Designing a minibinder for a Brassicaceae TIR domain

A loop histidine sits at the heart of this binding site, between a hydrophobic groove and a stretch of chain rich in aromatic and aliphatic side chains. The target is a TIR domain-containing protein from the Brassicaceae, and its partner is a helical minibinder of 82 residues. All structures and binding effects here are computed, not measured, with each verdict resting on how a structure prediction model rates the interface.

Target sequence: MASSSSSSSLALIWLYHVFLSFRGEDVRKGFLSHILKEFKSKGIIVFIDNEIKRGESVGPGLVKAIRHSRVSVVSLSPNYASSSWCLDELVAIMKCREEVGQTVLTIFYKVDPSDVRKQTGDFGKAFDGTCVGKTEEGKEAWRQALNDVAGIAGYHSSNWLAHFFFILPCGY

Starting binder: MTLEEFFSKLIETLKDDLTPEGYYKFFYYYALDELGIDISKDFLSKEERKKVLKIAEKIKEFAKENGVDIDIDELFDFAKEQ

Predicted complex (target, then binder):
Amino acid sequence: MASSSSSSSLALIWLYHVFLSFRGEDVRKGFLSHILKEFKSKGIIVFIDNEIKRGESVGPGLVKAIRHSRVSVVSLSPNYASSSWCLDELVAIMKCREEVGQTVLTIFYKVDPSDVRKQTGDFGKAFDGTCVGKTEEGKEAWRQALNDVAGIAGYHSSNWLAHFFFILPCGY
Amino acid sequence: MTLEEFFSKLIETLKDDLTPEGYYKFFYYYALDELGIDISKDFLSKEERKKVLKIAEKIKEFAKENGVDIDIDELFDFAKEQ
């Protein structure tokens, strides 16, 4: 029981409330700023990795940020899978979920979860492009992570305008 | 789920972390990290344990002066027992 107590202590060390994984290309114009505004208004401390500073691999500092976040939020979007950085990040998040039970929540922004799960459609074409020249082990890790995350219930962007449709009826 | 339901689920998951007590515990972890104490380790040195305990008491006193009683002892049992 002493070892259980020690393990419990290690599992409860948090530096961030939320680790946010996203493809900036898809979400930076509006959706991201709205979500960040909601996080800020609720006092939620978010880790946001500035993907434009990074190479193509996830380092130990990012793994630390994931593991010390209370929740990981994954924003899956049309070009998410066009980024090997996003895919490597996703693998790390899903490994954390498996190893320590970290809560993962999903956002499906303008993508169908079945296309994420199966790597089909336009999402799949983006994924296939990223896989060119990659090892089979690496590609399989990406496929498994996408399959697993697609099964997590989350927000679908088809409901976005229904909640924030406060001006458009007047202007049309 | 809707965006409102998404945030409701997120807030429910974080509920204890978003209380005044939760923020003082968060500040405690942040202070340890800024001092270079590796909070992800299974084992802290005797010197690190002394620093951890000193910071914990300081934050507990500060919180109490502000009307917040924080219970960080269960998160410290690891450090105390070494």

The binder's first helix lays Phe6, Phe7, Leu10 and Leu14 along the groove, while its second brings Tyr23 against the target's His17 and Phe26 against the preceding residues. Each step alters the parent, meaning the best design so far.

Step 1 changes leucine 3 to tyrosine and tyrosine 23 to asparagine, and scores below the parent. Leu3 had rested on the target's Tyr155, while Tyr23 lay against target His17 and hydrogen-bonded to the backbone of target Gly43. The variant cannot be placed reliably, so neither substitution can be singled out, and both are dropped.

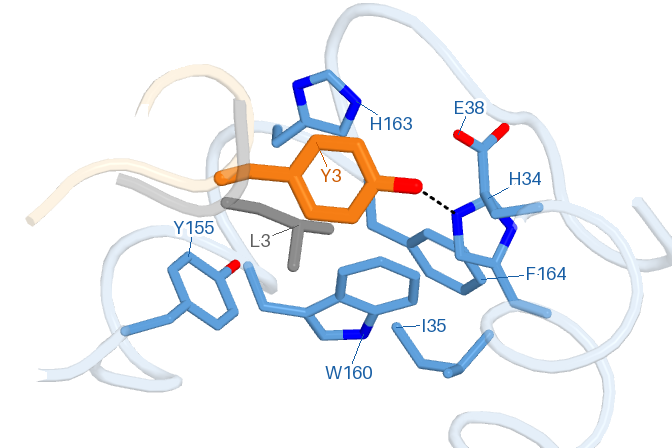
Leucine 3 to tyrosine near target Tyr155 and Trp160, with the old side chain gray, the new one orange and target residues blue. These views use one predicted model apiece and draw its polar contacts as dashes; some don't hold up in repeat predictions, and the text doesn't count them.

Step 2, aspartate 42 to arginine, is predicted to be neutral. The aspartate, in a binder loop, has no lasting partner on the target, and arginine only grazes target Leu10. Charge probably matters little this far out, and the parent stays.

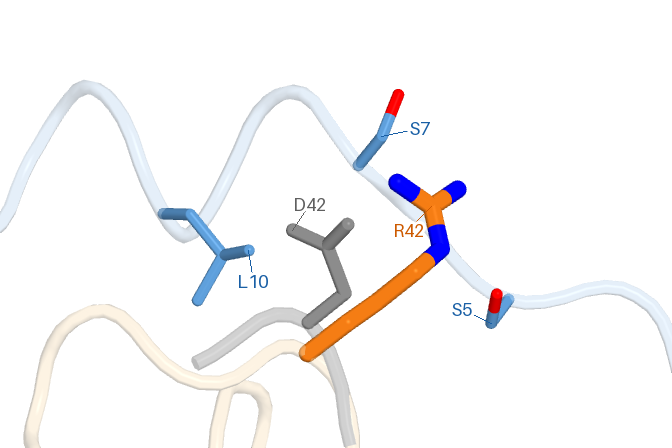
Aspartate 42 to arginine, with target Ser5, Ser7 and Leu10.

Step 3 pairs threonine 13 to isoleucine with aspartate 33 to glutamate, and predicted affinity is higher. In the first helix, position 13 trades the target's Val71 and Thr103 for its Leu105, a natural partner for a nonpolar side chain. In the second, Glu33 keeps the contact with target Leu15 and the salt bridge to target Lys64. Elsewhere, binder Asp38 also pairs with that lysine, binder Ser40 hydrogen-bonds to target His68, and binder Phe78 meets target Ile13. The credit cannot be divided, and both substitutions enter the parent.

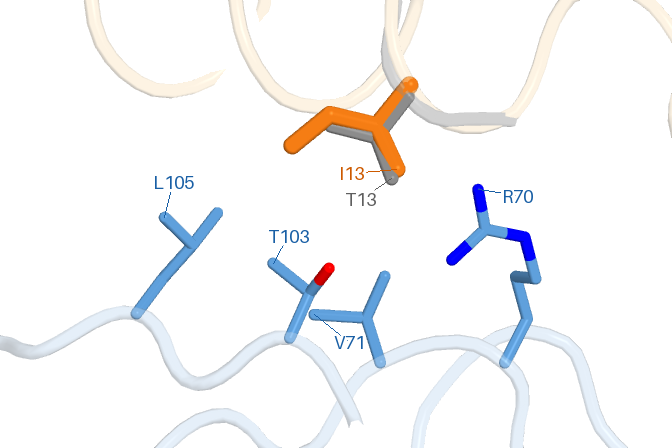
Threonine 13 to isoleucine, with target Val71, Thr103 and Leu105.

Step 4, phenylalanine 26 to tyrosine, is predicted to be beneficial and is carried forward. Either ring touches the target's Trp14, Leu15, Tyr16, His17 and Ile45, so the contacts do not explain the gain. The hydroxyl may suit a partly polar edge of this patch.

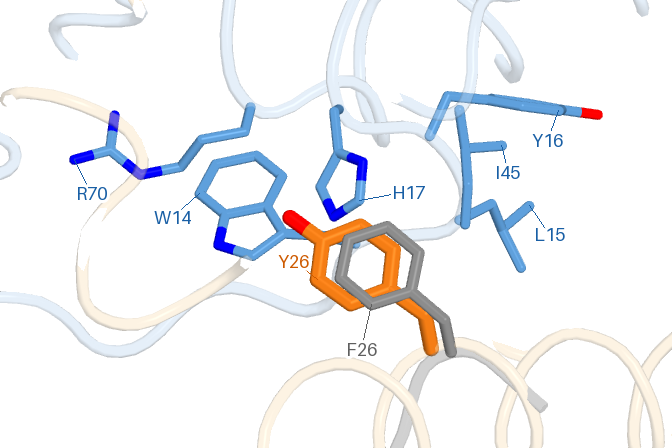
Phenylalanine 26 to tyrosine, with target Trp14 through His17, Ile45 and Arg70.

Step 5 takes isoleucine 39 to methionine and is predicted to be harmful. From a binder loop, isoleucine reaches the target's Ile13, Leu15 and His68. Methionine keeps only the first, and binder Ser40 loses its hydrogen bond to that histidine. A branched side chain may brace this loop better than a flexible one, and isoleucine stays.

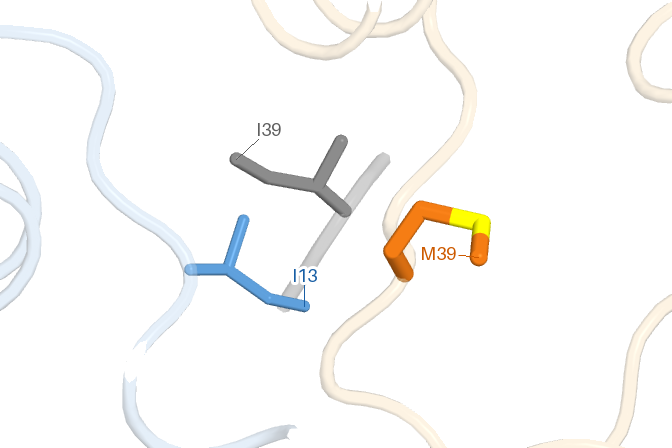
Isoleucine 39 to methionine beside target Ile13, with the old binder laid onto the new pose.

Step 6, tyrosine 23 to glutamine with tyrosine 30 to leucine, scores below the parent. Gln23 still bonds to the backbone of target Gly43 but no longer covers target His17, and binder Ser40 loses its hydrogen bond. Further along the second helix, Leu30 reaches the target's Leu15, Tyr16 and Ile45, where tyrosine only brushed the first. Losing the ring at 23 may outweigh this gain, though neither substitution is tested alone.

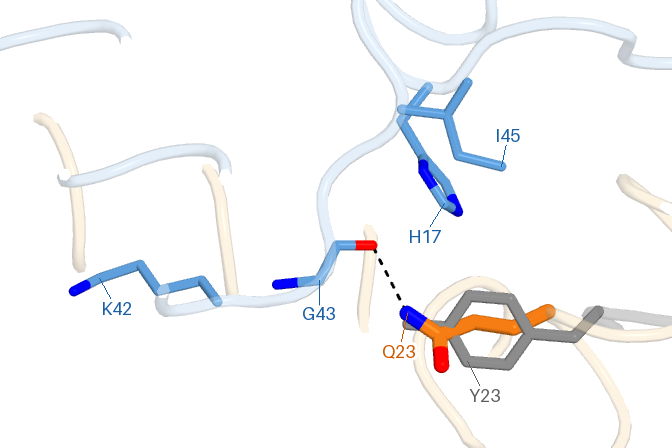
Tyrosine 23 to glutamine, with target His17 and Gly43.

In step 7, leucine 10 to isoleucine is predicted to be harmless but is not kept. Leucine sits among the target's Val18, Phe39, Ile44, Val71 and Leu105, of which isoleucine retains Phe39 and Leu105. Binder Ile13 meanwhile shifts from target Leu105 to Val71, perhaps making up some of the loss.

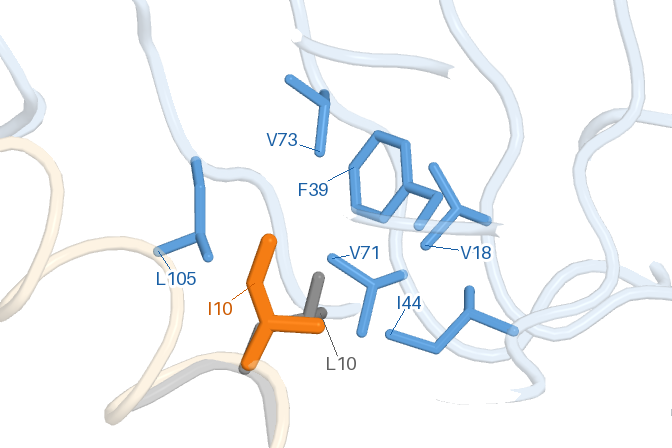
Leucine 10 to isoleucine among target Val18, Phe39, Ile44, Val71 and Leu105.

Step 8, isoleucine 11 to methionine, scores about level with the parent, which stands. Both side chains lean on the target's Lys42, whose hydrocarbon stem seems to accept either aliphatic shape.

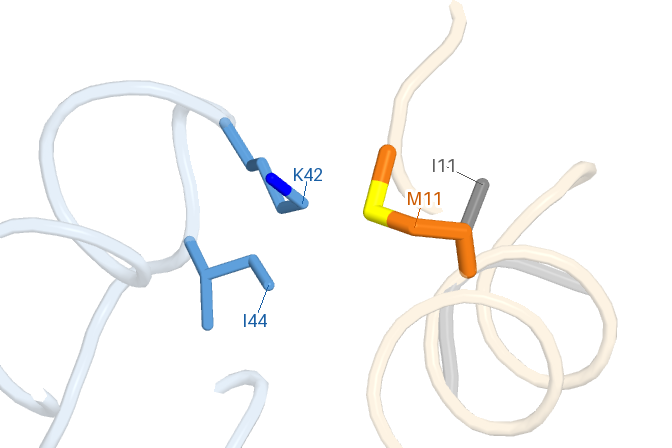
Isoleucine 11 to methionine, with target Lys42 and Ile44.

Step 9 combines leucine 18 to glycine with aspartate 38 to asparagine and is predicted to be strongly deleterious. Glycine removes the side chain that met target His17 and may loosen the first helix, while asparagine lacks the charge that paired with target Lys64. No trustworthy bound arrangement emerges, so these explanations remain inferences.

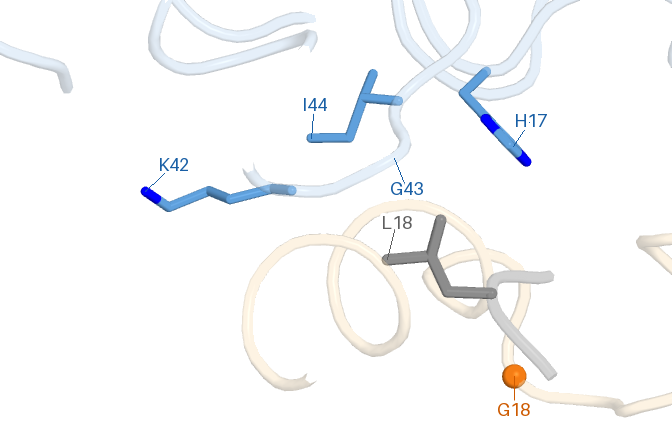
Leucine 18 to glycine near target His17 and Ile44, with the variant laid onto the parent's pose.

Step 10 changes isoleucine 11 to phenylalanine and tyrosine 29 to arginine, and predicted affinity is lower. Arg29 stays against target Ile13 and adds a hydrogen bond to the backbone of target Trp14. Phe11 spans the target's Lys42 and Ile44, but binder Phe7 loses the former and binder Leu10 the latter. The new ring may be crowding its own neighbours, and the pair is dropped.

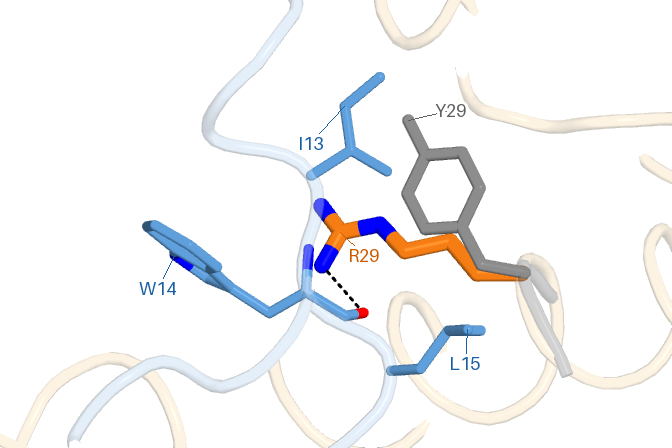
Tyrosine 29 to arginine, with target Ile13, Trp14 and Leu15.

Step 11, leucine 18 to valine with aspartate 38 to arginine, scores far below the parent. Valine still touches target His17, but Arg38 forfeits the salt bridge to target Lys64, and binder Ser40 and Phe78 also let go of their partners. Repulsion from the lysine and valine's poor fit to a helix are both plausible causes.

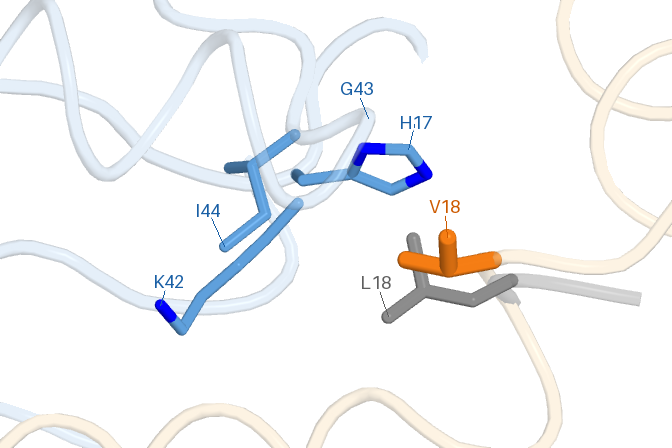
Leucine 18 to valine, with target His17, Gly43 and Ile44.

Step 12, phenylalanine 7 to valine, is predicted to be neutral and is not retained. The ring lies along the target's Ile35, Glu38, Phe39 and Lys42, whereas valine reaches only the lysine, and binder Thr2 picks up target His163. A broad contact, it appears, need not be an essential one.

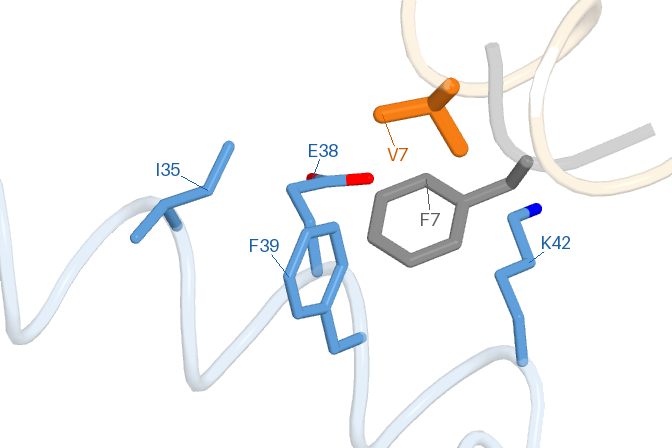
Phenylalanine 7 to valine, with target Ile35, Glu38, Phe39 and Lys42.

Step 13 takes tyrosine 23 to glutamate and glutamate 33 to isoleucine, and predicted affinity is much lower. The second helix gives up both its ring against target His17 and its charge opposite target Lys64. Either loss could matter, and the variant's placement is too uncertain to read new contacts.

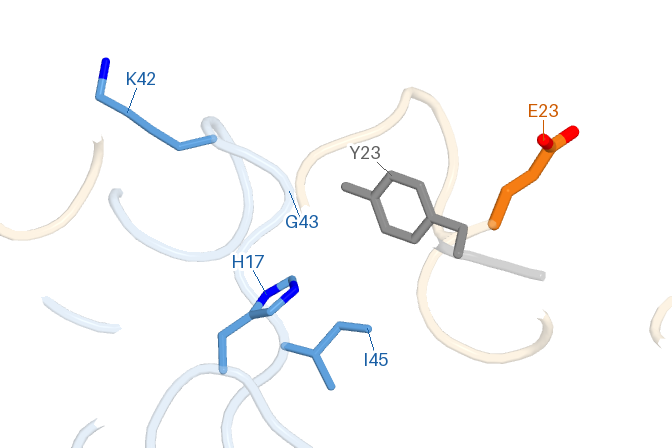
Tyrosine 23 to glutamate, with target His17, Lys42 and Gly43.

In step 14, threonine 2 to methionine leaves predicted affinity about the same. Threonine skims target Tyr155, while methionine settles on target His156. Binder Glu5 and Lys9 gain contact with that tyrosine as binder Leu3 loses it, suggesting an even trade near the chain's start. The parent is unchanged.

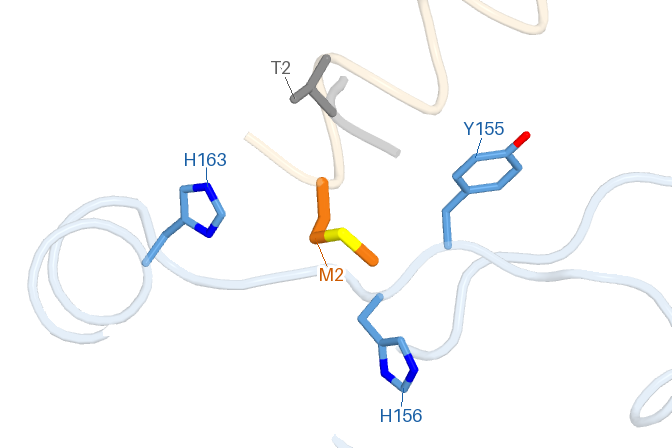
Threonine 2 to methionine, with target Tyr155, His156 and His163.

Step 15, tyrosine 29 to asparagine with glutamate 34 to leucine, is predicted to be helpful. Asn29 keeps target Ile13 and hydrogen-bonds to the backbone of target Trp14. Position 34 holds no stable contact before or after, so any effect there is probably indirect. Binder Phe27, Phe62 and Asn66 now gather around target Ile45, while binder Asp38, Ser40 and Phe78 lose the contacts gained in step 3. Arginine made the same backbone bond in step 10, so that bond alone is no guarantee of improvement. Both substitutions join the parent.

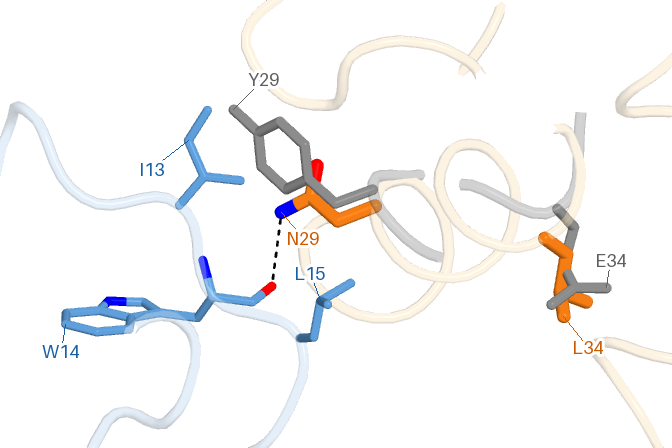
Tyrosine 29 to asparagine and glutamate 34 to leucine, with target Ile13, Trp14 and Leu15.

Step 16 changes tyrosine 26 to phenylalanine and leucine 53 to lysine, and scores far below the parent. Ring 26 keeps its partners, and position 53, in the third helix, has no steady ones either way. Yet binder Tyr23, Phe27 and Ile39 lose their packing against target Gly43, Ile45 and Ile13, respectively. New hydrogen bonds from binder Ile13 and Tyr30 apparently do not compensate.

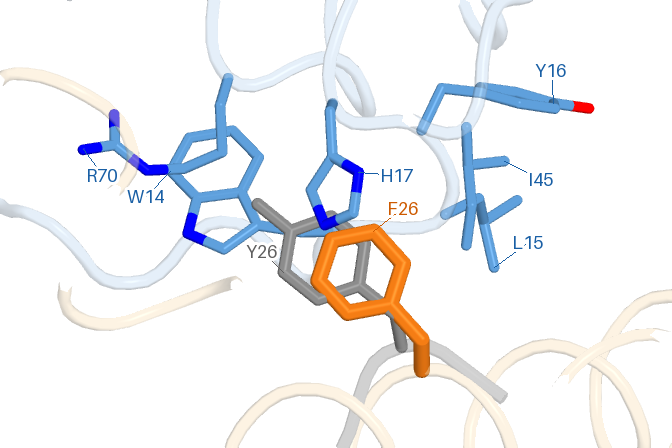
Tyrosine 26 to phenylalanine, with target Trp14 through His17 and Ile45.

Step 17, isoleucine 11 to phenylalanine with tyrosine 26 to phenylalanine, is predicted to be very harmful. Phe11 adds target Glu38 and Ile44, but binder Phe7 and Leu10 suffer the same losses as in step 10. Ring 26 again keeps its contacts, while binder Phe27 leaves target Ile45.

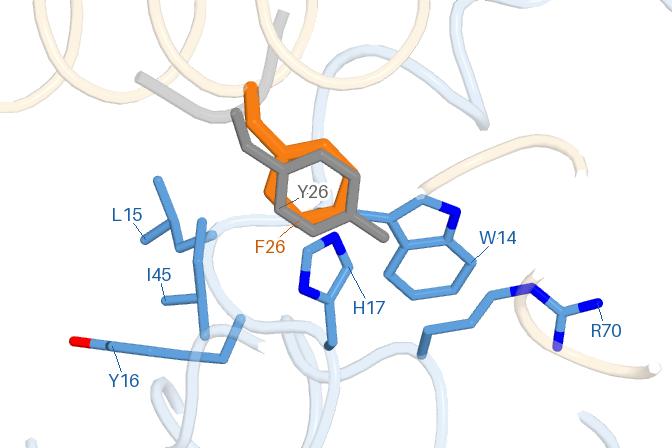
Tyrosine 26 to phenylalanine beside target Tyr16, His17, Ile45 and Arg70.

Step 18 joins isoleucine 11 to phenylalanine with leucine 53 to lysine, and predicted affinity is lower. Lys53 finds no stable partner, and Phe11 again gains target Ile44 as binder Phe7, Leu10 and Phe27 lose contacts. The drop is smaller than in the two pairs that remove Tyr26, which agrees with step 4 in pointing to its hydroxyl.

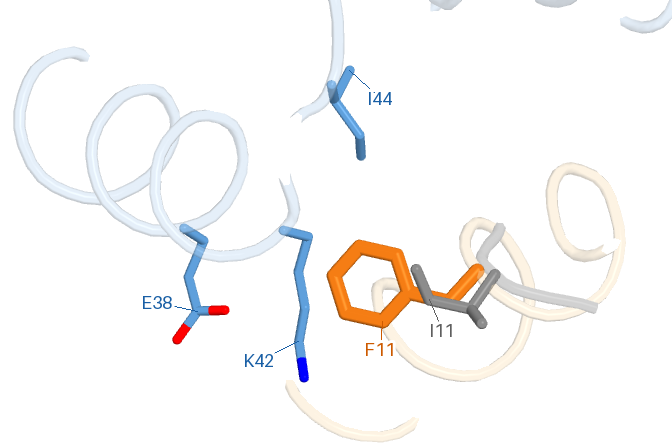
Isoleucine 11 to phenylalanine, with target Glu38, Lys42 and Ile44.

The best design is the one from step 15, which carries Ile13, Tyr26, Asn29, Glu33 and Leu34 and scores far above the start.

Final binder: MTLEEFFSKLIEILKDDLTPEGYYKYFYNYALELLGIDISKDFLSKEERKKVLKIAEKIKEFAKENGVDIDIDELFDFAKEQ

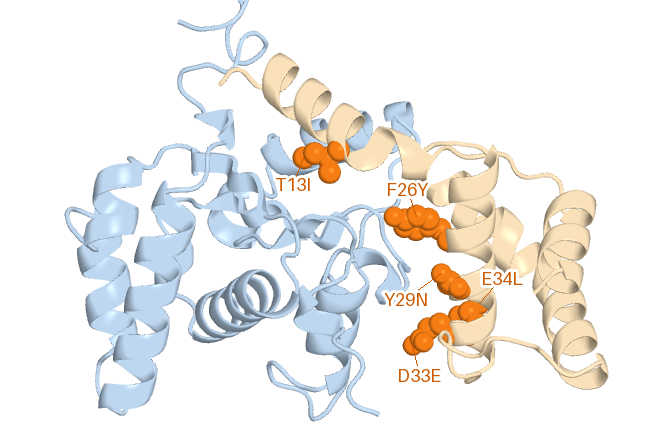
The final complex, with the target pale blue, the binder pale orange and side chains that differ from the start as orange spheres.

For this target, the predictions favor a hydrophobic first helix, with binder Phe6, Leu10, Ile13 and Leu14 along the groove, Leu18 against target His17 and Asp17 paired with target Arg70. Binder position 7 tolerates a smaller side chain, and positions 10 and 11 accept another aliphatic one. On the second helix they favor tyrosines at 23 and 26 around target His17, with the clearest evidence for 26, and an acid at 33 facing target Lys64. Binder Asn29 and Leu34 are favored as a pair, and branched Ile39 is preferred to methionine in the following loop. The other things to avoid are inferred from paired substitutions: a bulky ring at 11, glycine or valine at 18 together with loss of the acid at 38, a nonaromatic polar residue at 23, and lysine at 53.